Target, a cyclic-phosphate processing Receiver domain-containing protein: MKVFLDDERATPDGWTHVYWPDEAIRLLELGGVEEISLDHDLGDDDRGTGYDIVLWIEDAVALRGFRPPKNTVHSANASAREKMLAGVRTIERLATNQENRVGAR

Starting design, a 70-residue minibinder: MTVEEAKERVRAIFQVRAEALAYLERARREGREDDPSYPLYEMLGGPEYKNELKDRTDAVLDEVEAEEAA

Predicted starting complex, target first:
């Protein structure tokens, strides 16, 4: 399952459009999400942004050994994009460290 | 309901708005904002309909999560 988290853009072919961070997280928890592409601004910051998902995945990998999807960012907001990409790099680093610690033992 | 059935139901519920957004993007690019159907799709692509769909998808996810916890 490829999840496209966006408020207003047309969905790429082969992707499932999802509008809300909490629903995207619930889909991630159910498993079978192989890739997620994130916008930051979803039309209602009180219900969260795409950055909330980046932070959730980071915590899940670090604390529970969650296996993250492939994460991409399609936000046009330059500062939000850089913040989210930094978080994606942290997720990748954490996932690699979890694999290395388990494999070293 | 299976996890795969729940995901398909969520996809189907959101698909109506996803198709409206695709139409709006094309119509704006092609200068067809005067189409008679444009106001309907503008409403479907708006925040009110997005909020309405959340209630439906949350109910699907609540159901499958309750079955997973049982």
């Amino acid at each position: 399952m490829k999840v496209f988290l966006d408020d207003e853009r047309a969905t790429p072919d082969g992707w499932t459009h999802v509008y809300w961070p909490d629903e995207a997280i619930r889909l991630l928890e159910l498993g079978g999400v192989e890739e997620i592409s994130l916008d930051h601004d979803l039309g209602d910051d009180d219900r969260g942004t795409g950055y909330d998902i980046v932070l959730w995945i980071e915590d899940a990998v670090a604390l529970r050994g969650f296996r993250p999807p492939k994460n991409t960012v399609h936000s046009a907001n330059a500062s939000a994009r850089e913040k989210m990409l930094a978080g994606v790099r942290t997720i990748e680093r954490l996932a690699t460290n979890q694999e290395n610690r388990v494999g070293a033992r | 309901m299976t996890v795969e059935e729940a995901k398909e139901r969520v996809r189907a519920i959101f698909q109506v708005r996803a198709e409206a957004l695709a139409y709006l993007e094309r119509a704006r690019r092609e200068g067809r904002e005067d189409d008679p159907s444009y106001p309907l799709y503008e409403m479907l692509g708006g925040p009110e309909y997005k909020n309405e769909l959340k209630d439906r998808t949350d109910a699907v996810l609540d159901e499958v999560e309750a079955e997973e916890a049982a």

The site centred on two aromatic target residues, Tyr19 and Trp20, at the end of a strand carrying Thr16, His17 and Val18. To one side lay a target loop running from Asp7 to Thr11. To the other lay a target helix presenting the charged Asp22, Glu23, Arg26 and Glu29 and the nonpolar Leu27 and Leu30. The binder's first helix ran along the strand and loop, while its third covered target Trp20 and the helix beyond.

All structures and binding effects here were computed, not measured. Each mutant was made from the best design so far, called the baseline, and compared with it. Mutations were always in the binder.

The first mutant was Ala18→Glu + Asn51→Asp + Val64→Glu. Ala18 had grazed target Thr11, His17 and Tyr19, Asn51 had hydrogen-bonded to target Arg47, and Val64 had rested against target Leu30. The mutant was predicted to bind more weakly, and it could not be placed reliably on the target. Putting carboxylates in two nonpolar positions may have carried a desolvation cost, but the three mutations could not be judged separately.

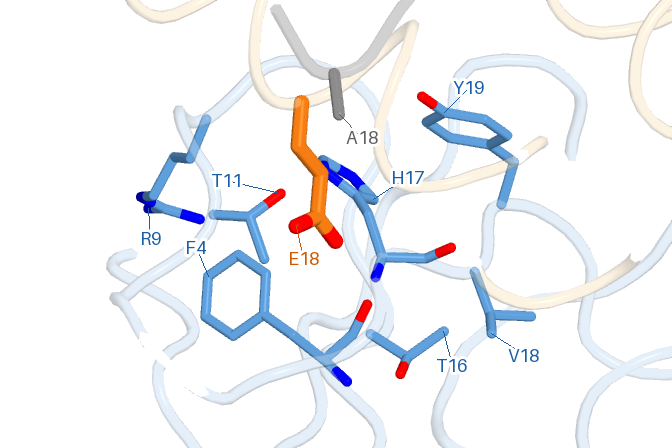
Ala18→Glu laid onto the baseline pose near target Thr11, His17 and Tyr19, with the old side chain gray, the new one orange and target residues blue. These views use one predicted model apiece and draw its polar contacts as dashes; some don't hold up in repeat predictions, and the text doesn't count them.

Phe14→Val + Leu21→Phe + Ala22→Ser altered the first helix. Phe14 had lain against target Val18 and Tyr19, Leu21 had met target Glu8, and Ala22 had just reached target Ala10. The result was a predicted loss, with no dependable model of the complex. Valine may have been too short to cover the patch beneath the old ring, though either of the other mutations could have contributed.

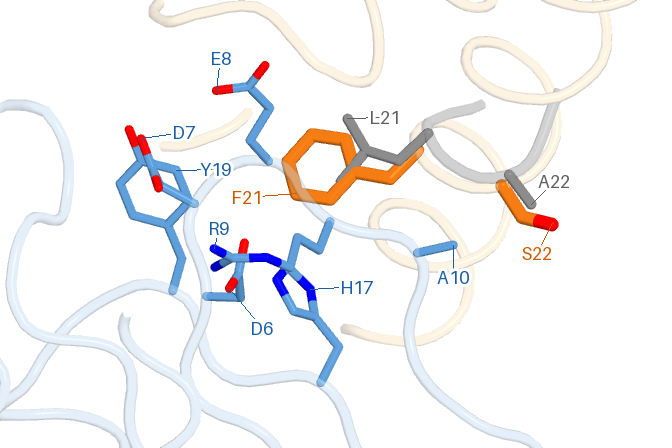
Leu21→Phe + Ala22→Ser beside target Glu8, Arg9 and Ala10.

Phe14→Trp enlarged the ring that sat on target Val18 and Tyr19. This mutant was predicted to bind more tightly and became the baseline. The indole spread across target His17, Tyr19 and Trp20. Nearby, binder Val10 reached target Leu27, and binder Arg17 traded its packing against target Tyr19 for packing and a hydrogen bond with target His17. The broader side chain probably engaged the centre of the site more fully.

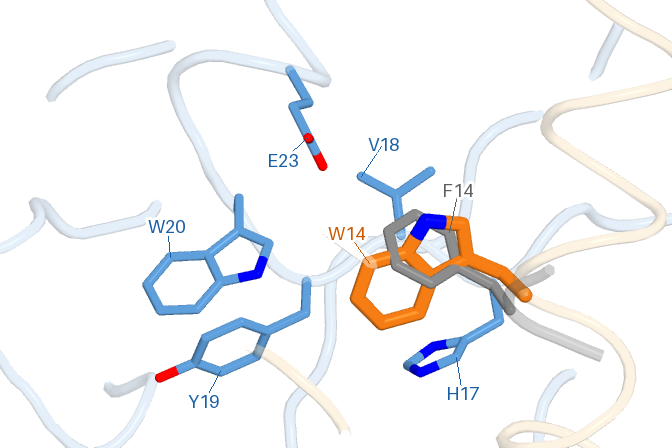
Phe14→Trp among target His17, Val18, Tyr19 and Trp20.

Ala18→Ser added a hydroxyl to a side chain that now nestled against target His17. A large predicted loss followed. The serine did form a hydrogen bond to target Thr11, but binder Arg17 lost its salt bridge to target Asp7 and its hold on target His17. In this setting the new bond may not have repaid the disturbance next door, although the contacts alone did not explain so large an effect.

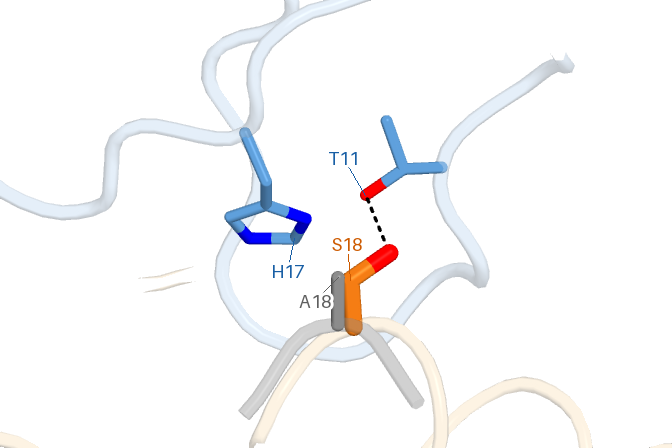
Ala18→Ser with target Thr11 and His17.

On the third helix, Asp62→Glu lengthened a side chain that had formed a salt bridge with target Arg26. The mutant was predicted to bind far more weakly, and its position on the target was uncertain. Since the charge was unchanged, geometry was the likely cause: an extra methylene can move a carboxylate off its partner, and it makes the side chain more costly to hold still.

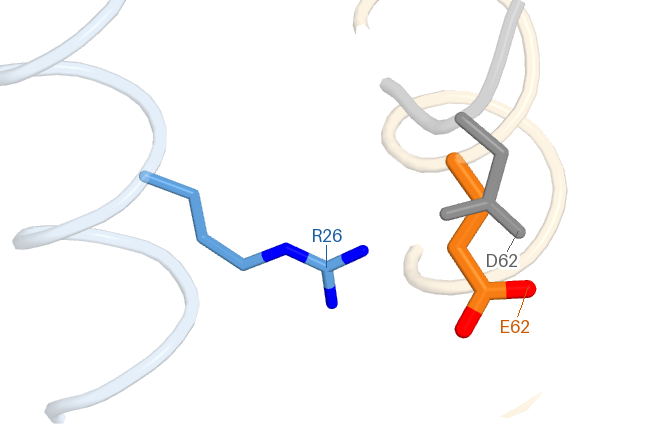
Asp62→Glu opposite target Arg26.

Lys50→Phe replaced a residue that had paired with target Asp7 and had both packed against and hydrogen-bonded with target Tyr19 and Trp20. The predicted loss was large, and no trustworthy arrangement of the two proteins emerged. Lysine can lay its hydrocarbon stem along aromatic rings while its charged tip reaches an acid. Phenylalanine offers only the nonpolar half of that chemistry, which presumably was not enough here.

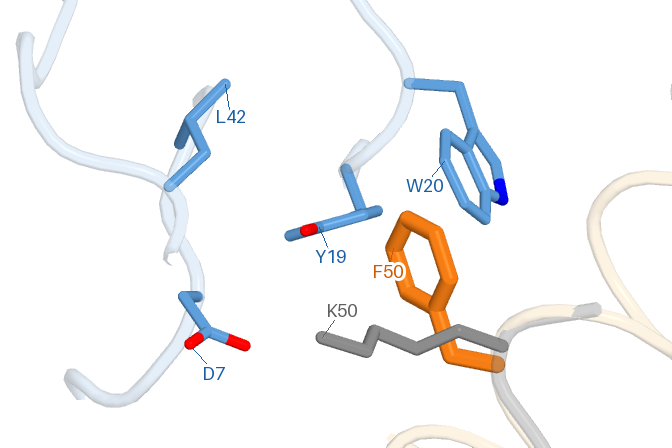
Lys50→Phe laid onto the baseline pose, with target Asp7, Tyr19, Trp20 and Leu42.

Next came Arg11→Lys + Ala18→Ser + Glu68→Leu. Arg11 had leaned on target Thr16 and Ala18 on target His17, while Glu68 had no lasting partner. Binding was predicted to be much weaker, and the model was too uncertain to show new contacts. Ala18→Ser had already been costly by itself on this baseline and could account for the result, so little could be inferred about the other two mutations.

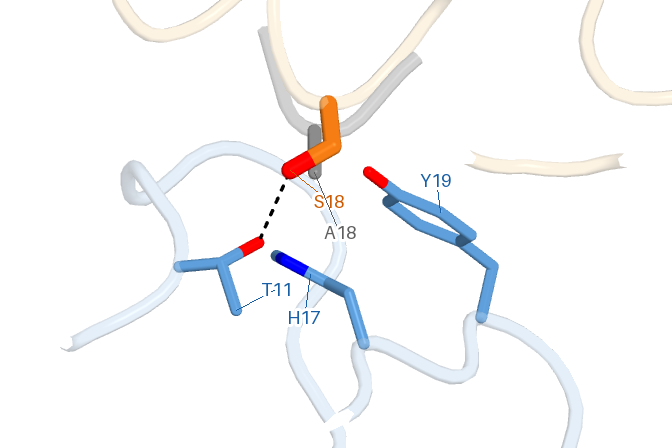
Ala18→Ser near target Thr11, His17 and Tyr19.

Lys7→Phe + Val10→Ile + Ala18→Tyr added bulk along the first helix. Lys7 had touched target Met1 and hydrogen-bonded to the backbone of target Gly31, Val10 had met target Leu27, and Ala18 had met target His17. Together they gave a large predicted loss. Phe7 contacted target Met1, Thr16, Leu27 and Val33, Ile10 shifted to target Thr16, and Tyr18 hydrogen-bonded to target His17. However, binder Arg11 left target Thr16, and binder Arg17 let go of target Asp7. The larger side chains may have won their contacts by displacing their neighbours.

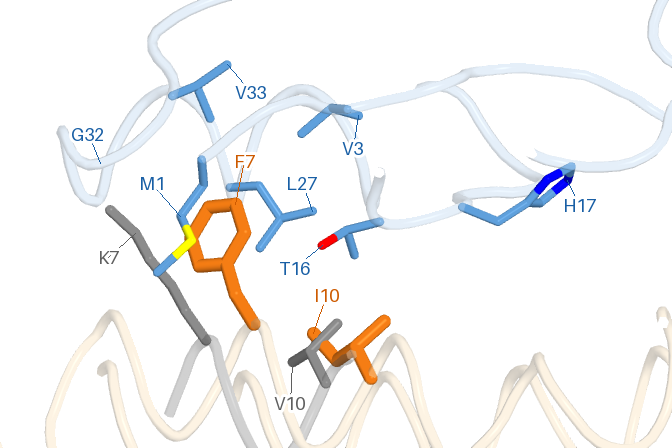
Lys7→Phe + Val10→Ile with target Met1, Thr16, Leu27 and Val33.

In Leu21→Trp + Leu61→Trp + Asp62→Glu, the old Leu21 had lain against target Glu8, Leu61 against target Glu23 and Arg26, and Asp62 had paired with that same arginine. This mutant was predicted to bind far more weakly and had no well-defined binding mode. The tryptophans may have crowded the interface, but Asp62→Glu alone had been enough for a large predicted loss.

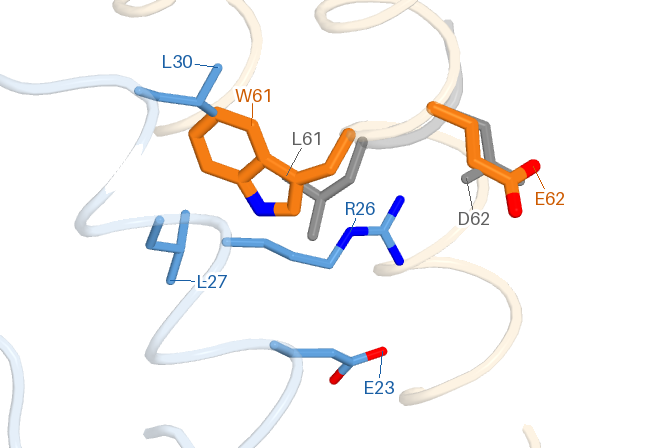
Leu61→Trp + Asp62→Glu laid onto the baseline pose, facing target Glu23, Arg26, Leu27 and Leu30.

Arg11→Ile put a branched, nonpolar side chain where arginine had rested on target Thr16. Weaker binding was predicted. Ile11 found no steady partner, binder Val10 came away from target Leu27, and binder Trp14 lost touch with target His17 and Trp20. Isoleucine probably lacked the reach to meet the strand, leaving this stretch of helix less well seated.

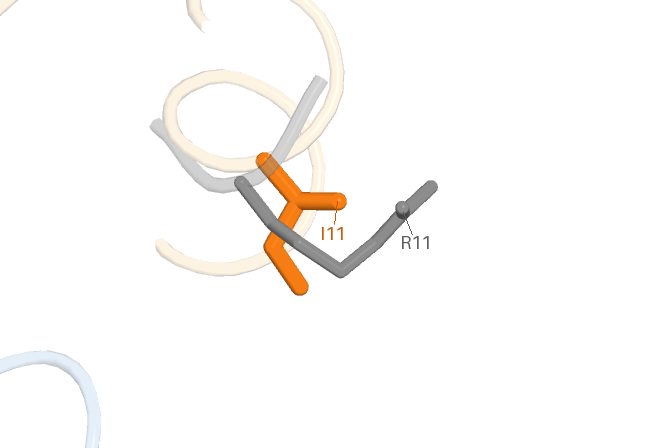
Arg11→Ile with the old binder laid onto the new pose and no target residue near enough to draw.

Arg11→His placed a polar ring at the same contact with target Thr16. Predicted binding was essentially unchanged, and the baseline kept its arginine. The histidine preserved the packing against that threonine and added a hydrogen bond to it. Read alongside the isoleucine mutant, this suggested that reaching the strand mattered more than carrying a full positive charge.

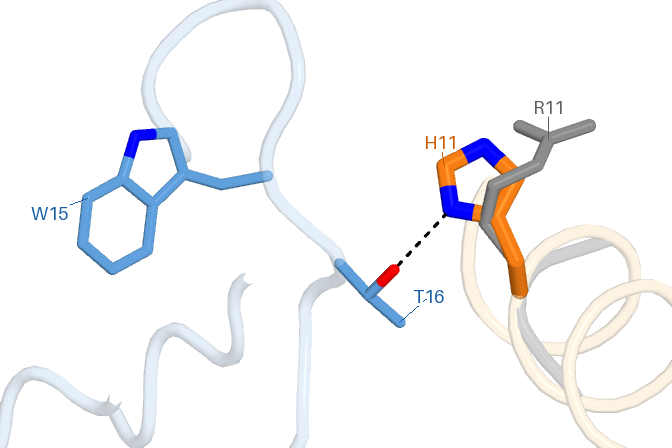
Arg11→His beside target Trp15 and Thr16.

Glu65→Gln neutralised a residue that had formed a salt bridge with target Arg26 while sitting close to the like charge of target Glu29. The outcome was a large predicted loss, without a reliable structure to inspect. Glutamine has nearly the shape of glutamate, so the attraction to the arginine was probably worth more than any relief from repulsion.

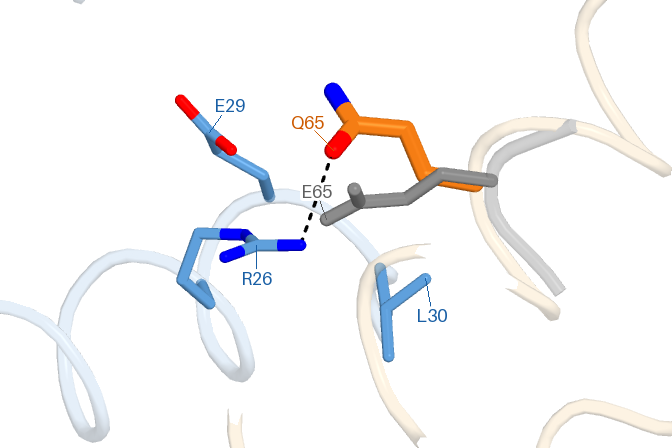
Glu65→Gln with target Arg26, Glu29 and Leu30.

Trp14→Asn + Ala18→Ser + Asn51→Glu changed both contacting helices. Trp14 had covered target His17, Tyr19 and Trp20, Ala18 had touched target His17, and Asn51 had only brushed target Trp20 and Arg47. The mutant was predicted to bind far more tightly, and all three mutations passed into the baseline.

Asn14 hydrogen-bonded to target Glu23 and the backbone of target His17, Ser18 did so to target Thr11 and His17, and both made backbone hydrogen bonds with target Tyr19. Glu51 lay against target Trp20 and formed a salt bridge with target Arg47. Binder Glu25 and Lys50 also gained bonds to the target backbone, at Ala10 and Leu42 respectively, although binder Arg17 gave up its salt bridge and its contacts with target His17. A network of polar groups seemed to suit this surface better than one large ring. No mutation could take the credit alone, but the serine that had been costly beside Trp14 apparently depended on its company.

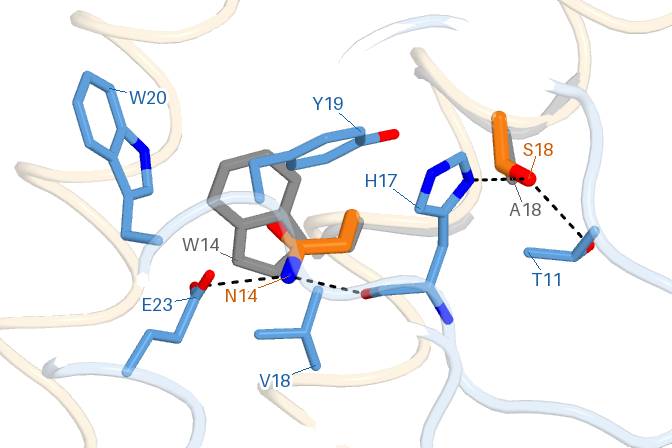
Trp14→Asn + Ala18→Ser with target Thr11, His17, Tyr19 and Glu23.

Lys54→Ser shortened a residue that had stretched across target Trp20 to pair with target Asp22. This brought a large predicted loss. Ser54 hydrogen-bonded to target Glu23, and despite a few new contacts along the first helix, binder Asn14 lost its hydrogen bonds to target Tyr19 and Glu23. Serine could supply neither the stem nor the charge of lysine, and it may also have disturbed the central network.

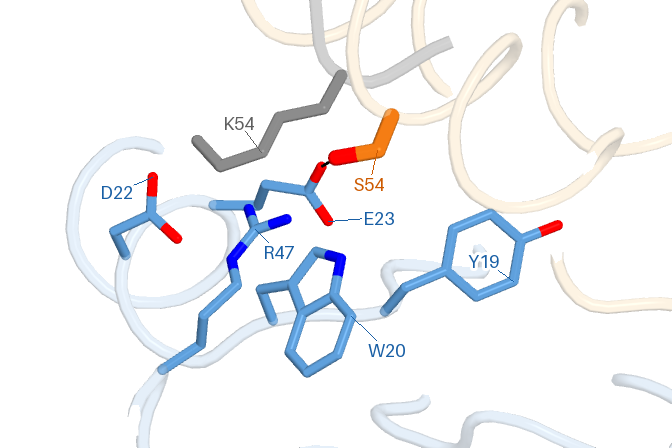
Lys54→Ser near target Trp20, Asp22 and Glu23.

Val3→Leu + Ser18→Ala + Glu25→Lys spanned the first helix. Val3 had sat against target Leu30, Ser18 had hydrogen-bonded to target Thr11 and His17, and Glu25 to the backbone of target Ala10. The mutant was predicted to bind more weakly. Leu3 only skimmed its partner, while Ala18 and Lys25 kept their packing but lost those hydrogen bonds. This was consistent with a useful serine hydroxyl beside binder Asn14, though each of the three mutations gave something up.

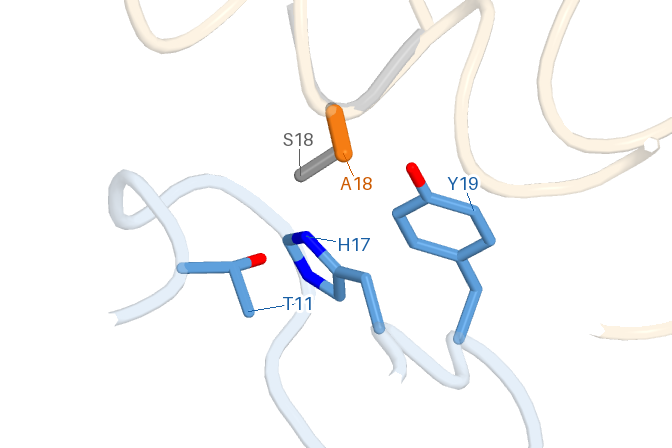
Ser18→Ala with target Thr11, His17 and Tyr19.

Glu65→Tyr set an aromatic ring in place of the acid that had paired with target Arg26 near target Glu29. Much weaker binding was predicted. The tyrosine lay across target Arg26, Glu29 and Leu30, hydrogen-bonding to the backbone of the first and to the second. As with glutamine, the negative charge was gone, and the added contacts apparently could not replace the salt bridge.

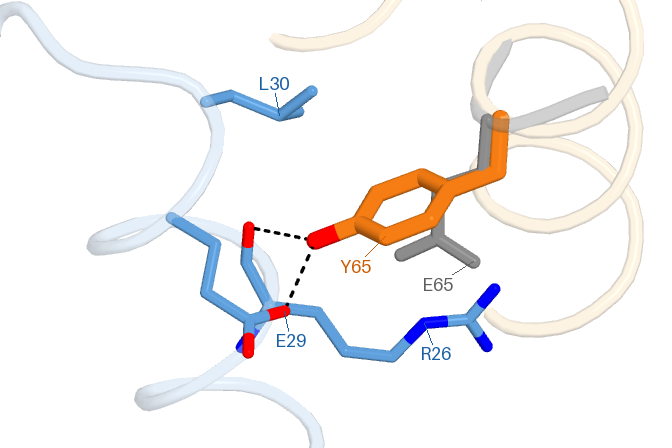
Glu65→Tyr against target Arg26, Glu29 and Leu30.

The best design overall differed from the start by Phe14→Asn + Ala18→Ser + Asn51→Glu. It was predicted to bind far more tightly than the starting design, and its interface was modelled with confidence.

Final sequence: MTVEEAKERVRAINQVRSEALAYLERARREGREDDPSYPLYEMLGGPEYKEELKDRTDAVLDEVEAEEAA

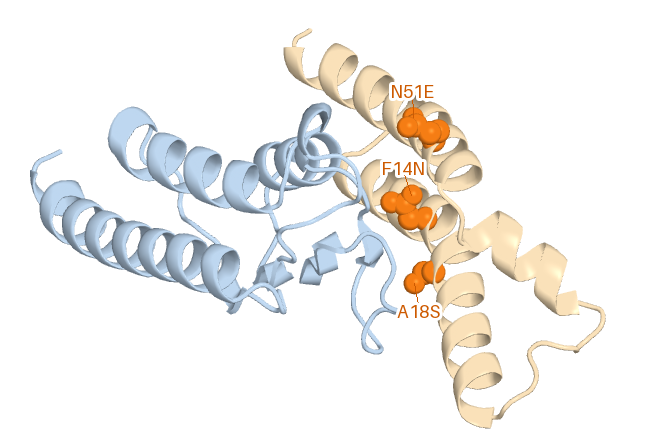
The whole final complex, with the target pale blue, the binder pale orange and the side chains that differ from the start as orange spheres.

On the binder's first helix, the predictions favored small polar side chains at the centre of the site. Asn14 and Ser18 hydrogen-bonded to the target strand and its surroundings, as part of a set that included binder Glu51 opposite target Arg47. Serine at 18 was unfavorable when introduced alone beside tryptophan at 14. Binder position 11 needed to reach target Thr16, as arginine and histidine did.

On the third helix, the predictions favored lysines at 50 and 54, with their stems against the target's aromatic rings and their tips at target Asp7 and Asp22. They also favored keeping the acids around target Arg26, specifically aspartate at 62 and glutamate at 65. Modest nonpolar residues at binder positions 3, 10 and 64 covered target Leu27 and Leu30. The changes to avoid were removing those charges, lengthening Asp62, and adding several bulky residues at once, since extra contacts did not reliably bring a predicted gain when established polar pairings were lost.